# A nanobody against a Thermoproteaceae HEPN domain-containing protein

The target is a HEPN domain-containing protein from Thermoproteaceae.

Target sequence: MHIKWLERHTRHFQQALAAFETGDEAAACYNAYVSIEALIKGALGFDPYGEVHNVKRLPALVREAFRGQPPRDVEKCAYCLERQAFSGDGATCIKCAELISEAIYQLLGRG

Starting nanobody, numbered sequentially along its chain: DVQLVESGGGLVQPGGSLRLSCAASESISRYDFMAWYRQGPGEQRELVAVIVPGDYKSYADSVKGRFTISRDNAKNMVYLLMSNLRPEDTAVYYCNRLNQEPWGQGTQVTVSS

Modelled complex:
């Protein structure tokens, strides 16, 4: 994937962890969502500098990355992150982001 | 809070190779995203390579296929293996936990005939 997507993913993941440590649950969940969105867009080969209109929701992006067959728990975590992006439980958001990230890293390592 | 010390730079001819090392003062956690940056004379610091938990790696287009990032968490070390070096790779190279203070002193790489 383009390094800019990986940079965005890692920055927002780190911001989610920092927000969680300070008790900012909404910021933790928002940054977790943005981190995973960047990772999946990078995995799908999106241009990091291109215009993107009508961006698919995170569960749809996850299904596309796994060619329609995402692991059950990965798909569940994608819906969880989408639902909780603005006012969720920060610990749950970070756990979901970890689970999706590990699955995507393994997918990219096979390729 | 984590101190990072870069080493392994030097003067090399075009086409040469170097291995840069980054020693961390503390254990690198599973959530530490490690990166190499470089800064040429009068230029902004630019991201060159990233390694994430689980050892997935990504590179700037200008170094892809020539540079390899790696790490040894048991030794608190991060490496950048540079091959087929070009004059435009001349820069001070820094390792970092993804653009976090403090930065180390860096290590100078000079590629010249």
């Amino acid at each position: 994937m383009h390094i800019k997507w990986l940079e965005r993913h890692t920055r927002h993941f780190q911001q989610a962890l920092a927000a969680f440590e300070t008790g900012d649950e909404a910021a933790a969940c928002y940054n977790a969502y943005v981190s995973i969105e960047a990772l999946i867009k990078g995995a799908l080969g999106f241009d990091p500098y291109g215009e993107v209109h009508n961006v698919k929701r995170l569960p749809a992006l996850v299904r596309e990355a796994f060619r329609g067959q995402p692991p059950r728990d990965v798909e569940k975590c994608a819906y969880c992150l989408e639902r909780q992006a603005f006012s969720g439980d920060g610990a749950t958001c970070i756990k979901c982001a970890e689970l999706i990230s590990e699955a995507i890293y393994q997918l990219l390592g096979r390729g | 809070d984590v101190q990072l010390v870069e080493s392994g730079g030097g003067l090399v001819q075009p086409g040469g190779s170097l291995r840069l090392s980054c020693a961390a003062s503390e254990s690198i956690s599973r959530y530490d995203f490690m990166a190499w940056y470089r800064q040429g004379p009068g230029e902004q610091r630019e991201l060159v390579a990233v390694i994430v938990p689980g050892d997935y790696k990504s590179y700037a287009d200008s170094v892809k296929g020539r540079f390899t990032i790696s790490r040894d968490n048991a030794k608190n070390m991060v490496y950048l293996l540079m091959s087929n070096l070009r004059p435009e790779d001349t820069a001070v190279y820094y390792c970092n936990r993804l653009n976090q203070e403090p930065w180390g002193q860096g290590t100078q790489v000079t590629v010249s005939s």

Every structure and every effect on binding described here comes from computation, not measurement.

## CDR1 and the end of CDR2

The first mutant combines Y31Q and Y59R, and the result is a predicted loss. In the starting design, our baseline, the binder's Tyr31 lies against the target's Phe13, Leu17 and Glu98 and hydrogen-bonds to that glutamate, while Tyr59 only grazes the target's Ile3. The mutant cannot be placed reliably on the target, so we cannot read its contacts or divide the blame.

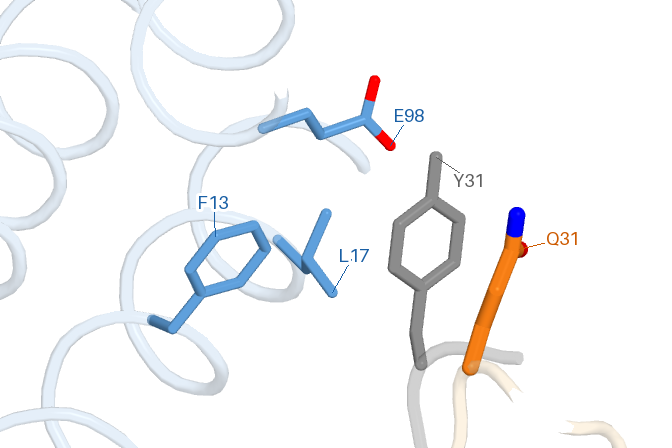
Y31Q laid onto the earlier pose near target Phe13, Leu17 and Glu98, with the old side chain gray, the new one orange and target residues blue. Here and below, any dashes link polar atoms that lie close in one sampled model; only those that persist from model to model count as bonds in the text.

Y59R alone also gives a predicted loss, again with an uncertain pose. This substitution is thus enough to do harm, leaving the effect of Y31Q unknown. The binder's Tyr59 has so little contact with the target that the interface offers no clear explanation.

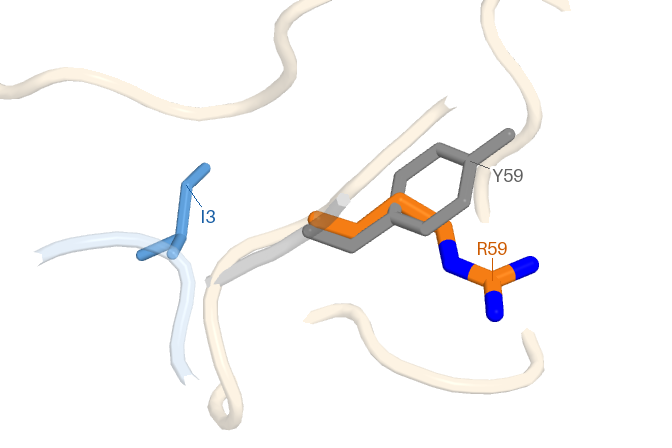
Y59R laid onto the earlier pose near target Ile3.

F33L, in CDR1, brings a predicted gain. The binder's Phe33 rests on the target's Thr10 and Phe13, whereas Leu33 meets Thr10 and Tyr105 in a shifted pose. The binder's Arg30 and Tyr31 give up a salt bridge and a hydrogen bond to target Glu98, and its Tyr56 leaves target Leu6. The smaller hydrophobic side chain may allow a fit that outweighs those contacts. This mutant becomes the baseline.

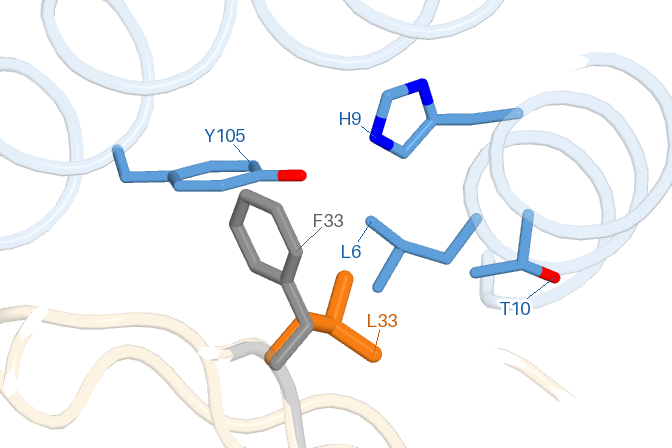
F33L, with the old binder laid onto the new pose, near target Leu6, His9, Thr10 and Tyr105.

## The target's N-terminus and helical surface

Making D55G and S58W together in CDR2 yields a large predicted gain. The binder's Asp55 has no stable contact, and Gly55 just brushes target Gly109. Ser58 hydrogen-bonds to the backbone of target Met1 and Ile3, while Trp58 drops those bonds and keeps the packing on Ile3, offering it a broad ring.

The pose moves again. The binder's Leu33 trades target Thr10 for Leu6 and His9, and its Leu47 and Val50 lose target Glu7 and Leu6, respectively. Neither substitution can take sole credit, and both join Leu33 in the baseline.

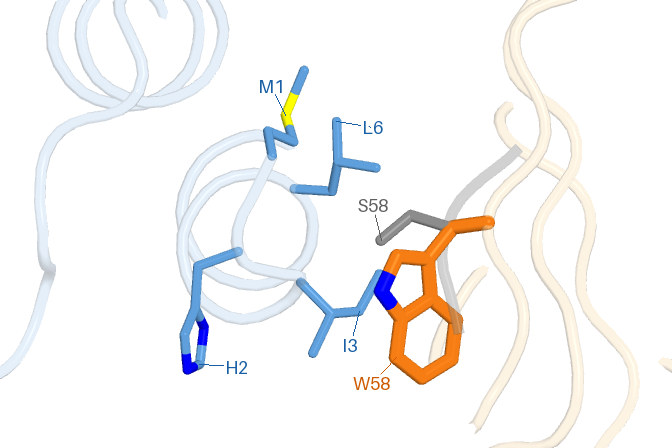
S58W beside target Met1, His2, Ile3 and Leu6.

Reversing the earlier change with L33F causes a large predicted loss. The binder's Leu33 bridges target Leu6, His9 and Tyr105, but Phe33 reaches only His9 and Thr10. Packing also disappears between the binder's Arg30, Tyr56 and Gln100 and the target's Glu102, Met1 and Gln14, respectively. The rigid ring seems to fit poorly here, with effects across the interface.

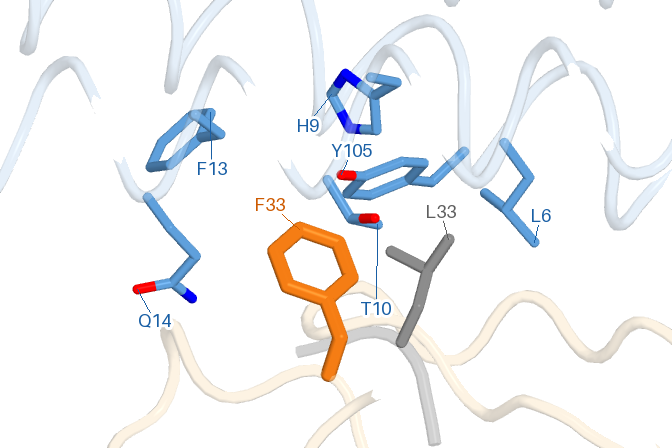
L33F among target Leu6, His9, Thr10, Phe13, Gln14 and Tyr105.

For W58R, the prediction is a large loss. The binder's Arg58 still touches target Ile3 and even adds a hydrogen bond to the Met1 backbone, although Arg30 stops packing on target Glu102. A flexible, charged side chain probably covers isoleucine less well than tryptophan does. Notice that an extra hydrogen bond need not improve a design.

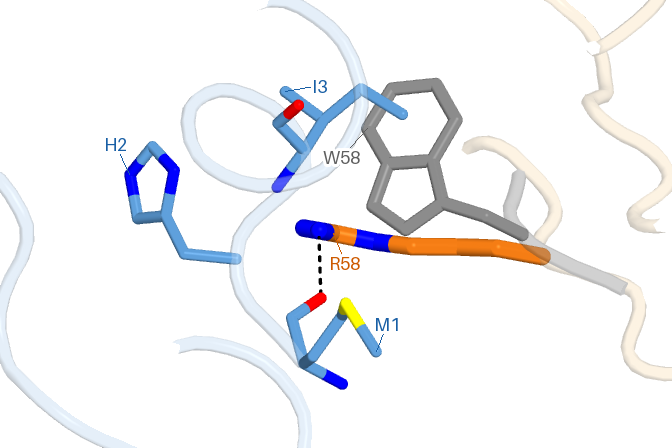
W58R beside target Met1, His2 and Ile3.

G54E produces a large predicted loss. The binder's Gly54, in CDR2, only skims target Tyr105, Gln106 and Gly109. Glu54 presses against Glu102, Tyr105 and Gln106, bringing two negative charges close together, so repulsion from target Glu102 is a likely cause. The binder's Arg30, Leu33 and Val52 also lose their packing on target Glu102, His9 and Leu6, respectively.

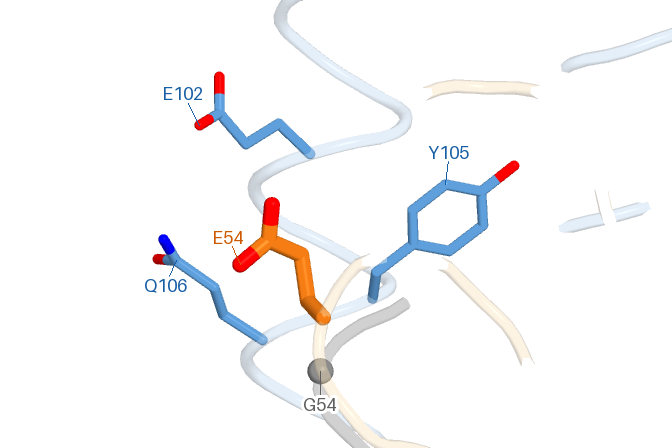
G54E beside target Glu102, Tyr105 and Gln106.

## The surface around target Leu6 and Thr10

With L33Q comes a large predicted loss. The binder's Leu33 nestles against target Leu6, His9 and Tyr105, while the glutamine mutant has no dependable pose. Glutamine is close to leucine in size, which suggests that its polar amide is unsuited to this partly hydrophobic site.

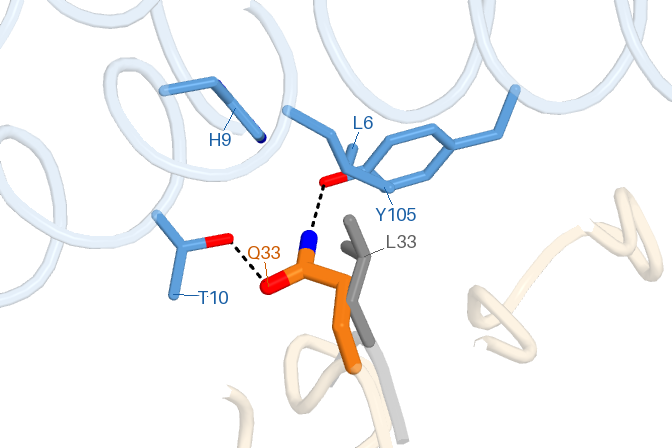
L33Q near target Leu6, His9, Thr10 and Tyr105.

In CDR3, L98Y leads to a large predicted loss. The binder's Leu98 sits on target Leu6 and Thr10, whereas Tyr98 lies against Ile3 and Glu7. The binder's Leu33 swaps target His9 for Thr10, and its Arg30 and Gln100 lose packing on target Glu102 and Gln14. Tyrosine apparently cannot occupy the space that leucine fills.

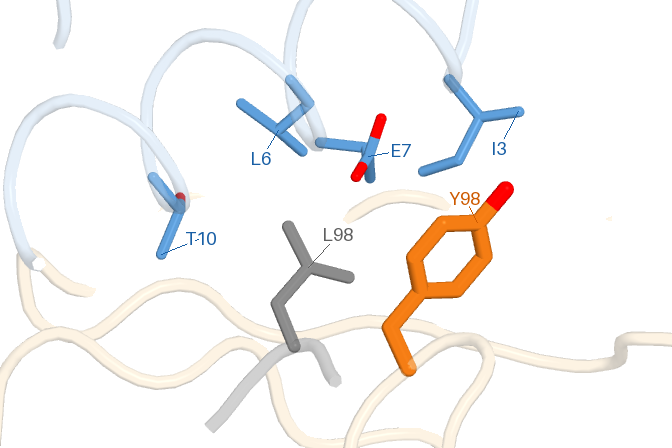
L98Y among target Leu6, Ile3, Glu7 and Thr10.

L33D registers a large predicted loss. The binder's Asp33 touches and hydrogen-bonds to target Thr10, abandoning Leu6, His9 and Tyr105. As the pose shifts, the binder's Tyr31 picks up target Phe13, Gln14 and Leu17, but Arg30 loses target Glu102 altogether, salt bridge included, and Val50 leaves target Ile3. Taken with the phenylalanine and glutamine results, this suggests that position 33 needs a medium-sized nonpolar side chain.

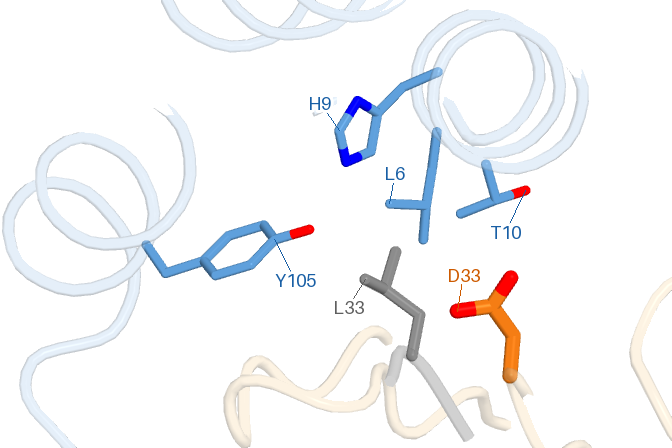
L33D near target Leu6, His9, Thr10 and Tyr105.

## The helix bearing target Glu102 and Tyr105

Pairing R30W with V52F gives a large predicted loss. In the baseline, the binder's Arg30 forms a salt bridge with target Glu102, and Val52 fits against target Leu6 and Tyr105. The mutant finds no convincing pose. Removing the positive charge or crowding the valine's site could each be responsible, and this pair cannot distinguish them.

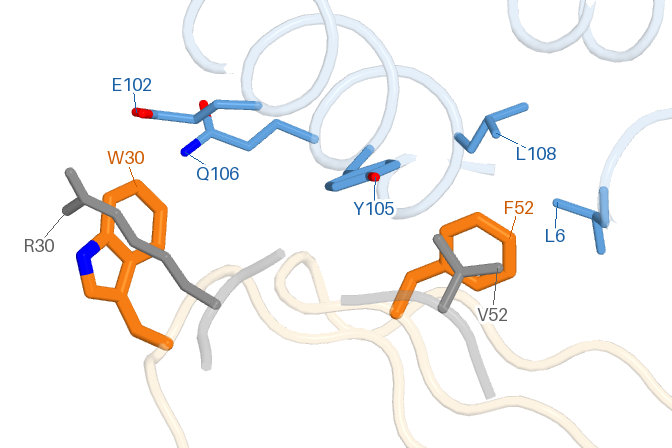
V52F and R30W near target Leu6, Glu102, Tyr105, Gln106 and Leu108.

The combination of P53V and R97Y shows a large predicted loss. The binder's Pro53 lies on target Tyr105, and Arg97 makes only a glancing contact with target Thr10. The mutant's placement is too uncertain to interpret. Proline restrains the backbone, so replacing it might reshape CDR2, but the change in CDR3 could matter just as much.

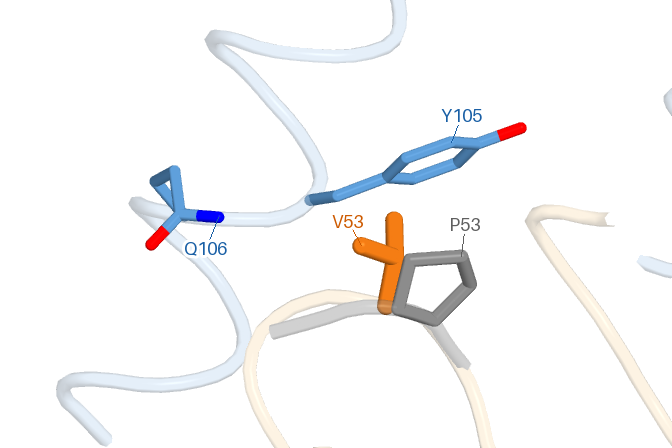
P53V laid onto the earlier pose near target Tyr105 and Gln106.

## CDR3 beside target Thr10 and Gln14

Q100G delivers a predicted gain. The binder's Gln100 touches target Thr10 and Gln14 and hydrogen-bonds to the latter, while Gly100 makes no lasting contact. Its neighbor Asn99, however, now hydrogen-bonds to target Thr10 and the Glu7 backbone, and the binder's Leu33 regains Thr10. Removing the side chain may let CDR3 settle more favorably against the helix. Gly100 is carried into the baseline.

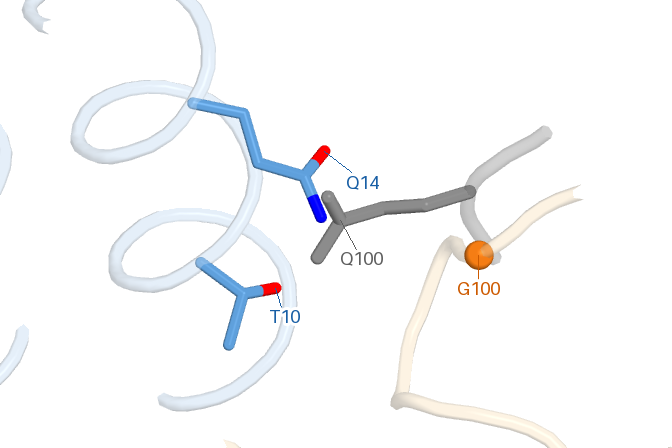
Q100G beside target Thr10 and Gln14.

L98I comes out as a predicted loss. The binder's Leu98 now covers target Leu6, Glu7 and Thr10. Ile98 keeps the last two and hydrogen-bonds through its backbone to target Gln14, but misses Leu6. The binder's Leu33 and Asn99 also lose their packing and hydrogen bond, respectively, with target Thr10. Since both isoleucine and tyrosine give up Leu6, leucine's particular shape seems to matter.

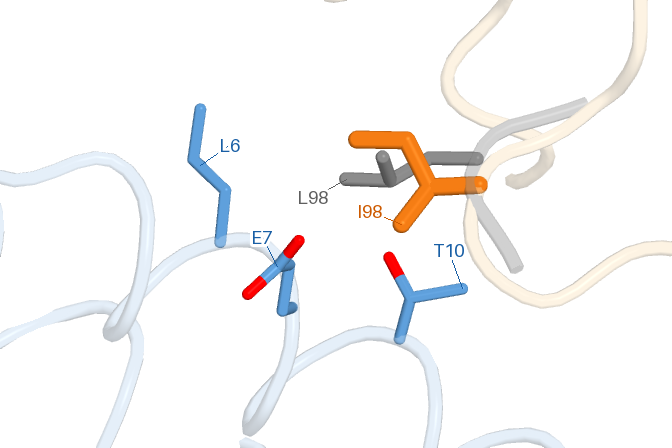
L98I beside target Leu6, Glu7 and Thr10.

## CDR2 near the two ends of the target chain

Y56F leaves predicted binding essentially unchanged. The binder's Phe56 lies against target Met1 and Leu108 just as Tyr56 does, but lacks its hydrogen bond to the Met1 backbone. That bond appears dispensable as long as the ring's packing remains. The baseline keeps tyrosine.

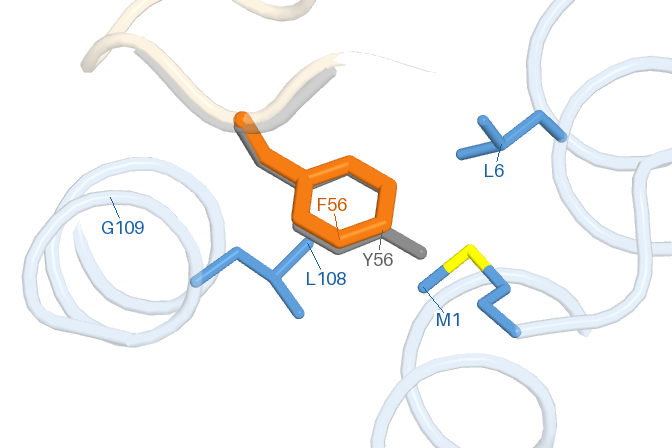
Y56F near target Met1, Leu6, Leu108 and Gly109.

G54Y is about neutral in the prediction. Where the binder's Gly54 makes only faint contacts, Tyr54 rests on target Glu102, Tyr105 and Gln106 and hydrogen-bonds to Glu102. Possibly offsetting this, the binder's Tyr31 loses target Glu98 and its Leu33 loses target His9. Tolerance of so large a residue supports charge, rather than bulk, as the trouble with G54E. Glycine stays.

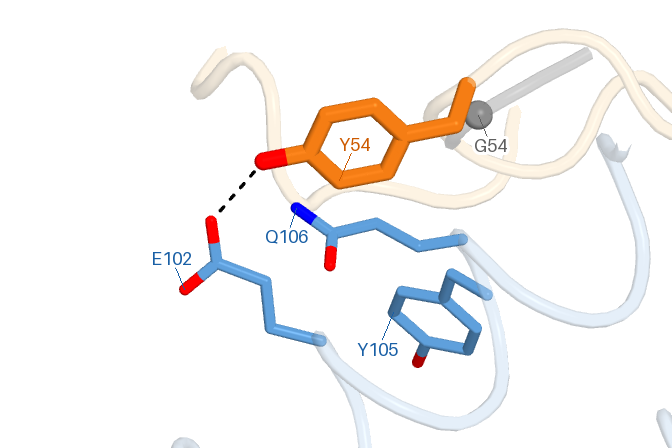
G54Y beside target Glu102, Tyr105 and Gln106.

## The whole interface

The best design carries F33L, D55G, S58W and Q100G. It has a confidently modelled interface and represents a large predicted gain over the start.

Final nanobody: DVQLVESGGGLVQPGGSLRLSCAASESISRYDLMAWYRQGPGEQRELVAVIVPGGYKWYADSVKGRFTISRDNAKNMVYLLMSNLRPEDTAVYYCNRLNGEPWGQGTQVTVSS

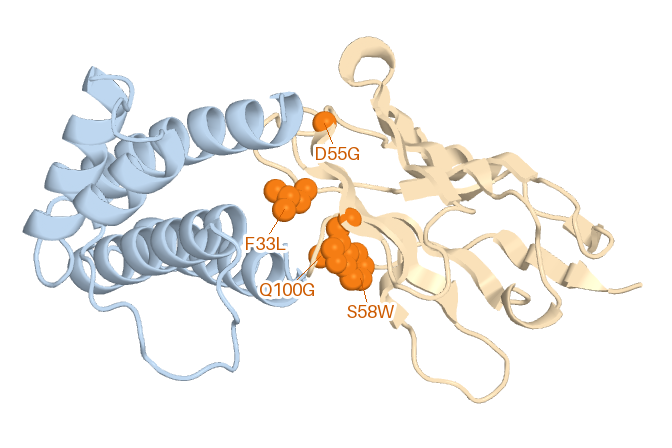
The final complex, with the target pale blue, the binder pale orange and side chains that differ from the start as orange spheres.

The predictions favor a binder that covers the target's Ile3, Leu6, Thr10 and Tyr105 with well-fitted nonpolar side chains. Leucine is the preferred residue among those tried at binder position 33, where it spans target Leu6, His9, Thr10 and Tyr105, and at position 98, where it covers Leu6, Glu7 and Thr10. Tryptophan at 58 is favored over arginine against target Ile3, and either tyrosine or phenylalanine serves at 56, against target Met1 and Leu108. The binder's Leu47, Val50, Val52 and Pro53 complete this surface, though none is tested alone.

Around it, the favored design keeps the binder's Arg30 paired with target Glu102, Tyr31 on target Glu98, and Gly55 alongside Trp58. Glycine at 100 appears to help the binder's Asn99 bond to the helix.

The predictions argue against phenylalanine or polar residues at binder position 33, tyrosine or isoleucine at 98, arginine at 58 or 59, and a negative charge at 54. They also caution against trading well-fitted packing for an extra hydrogen bond.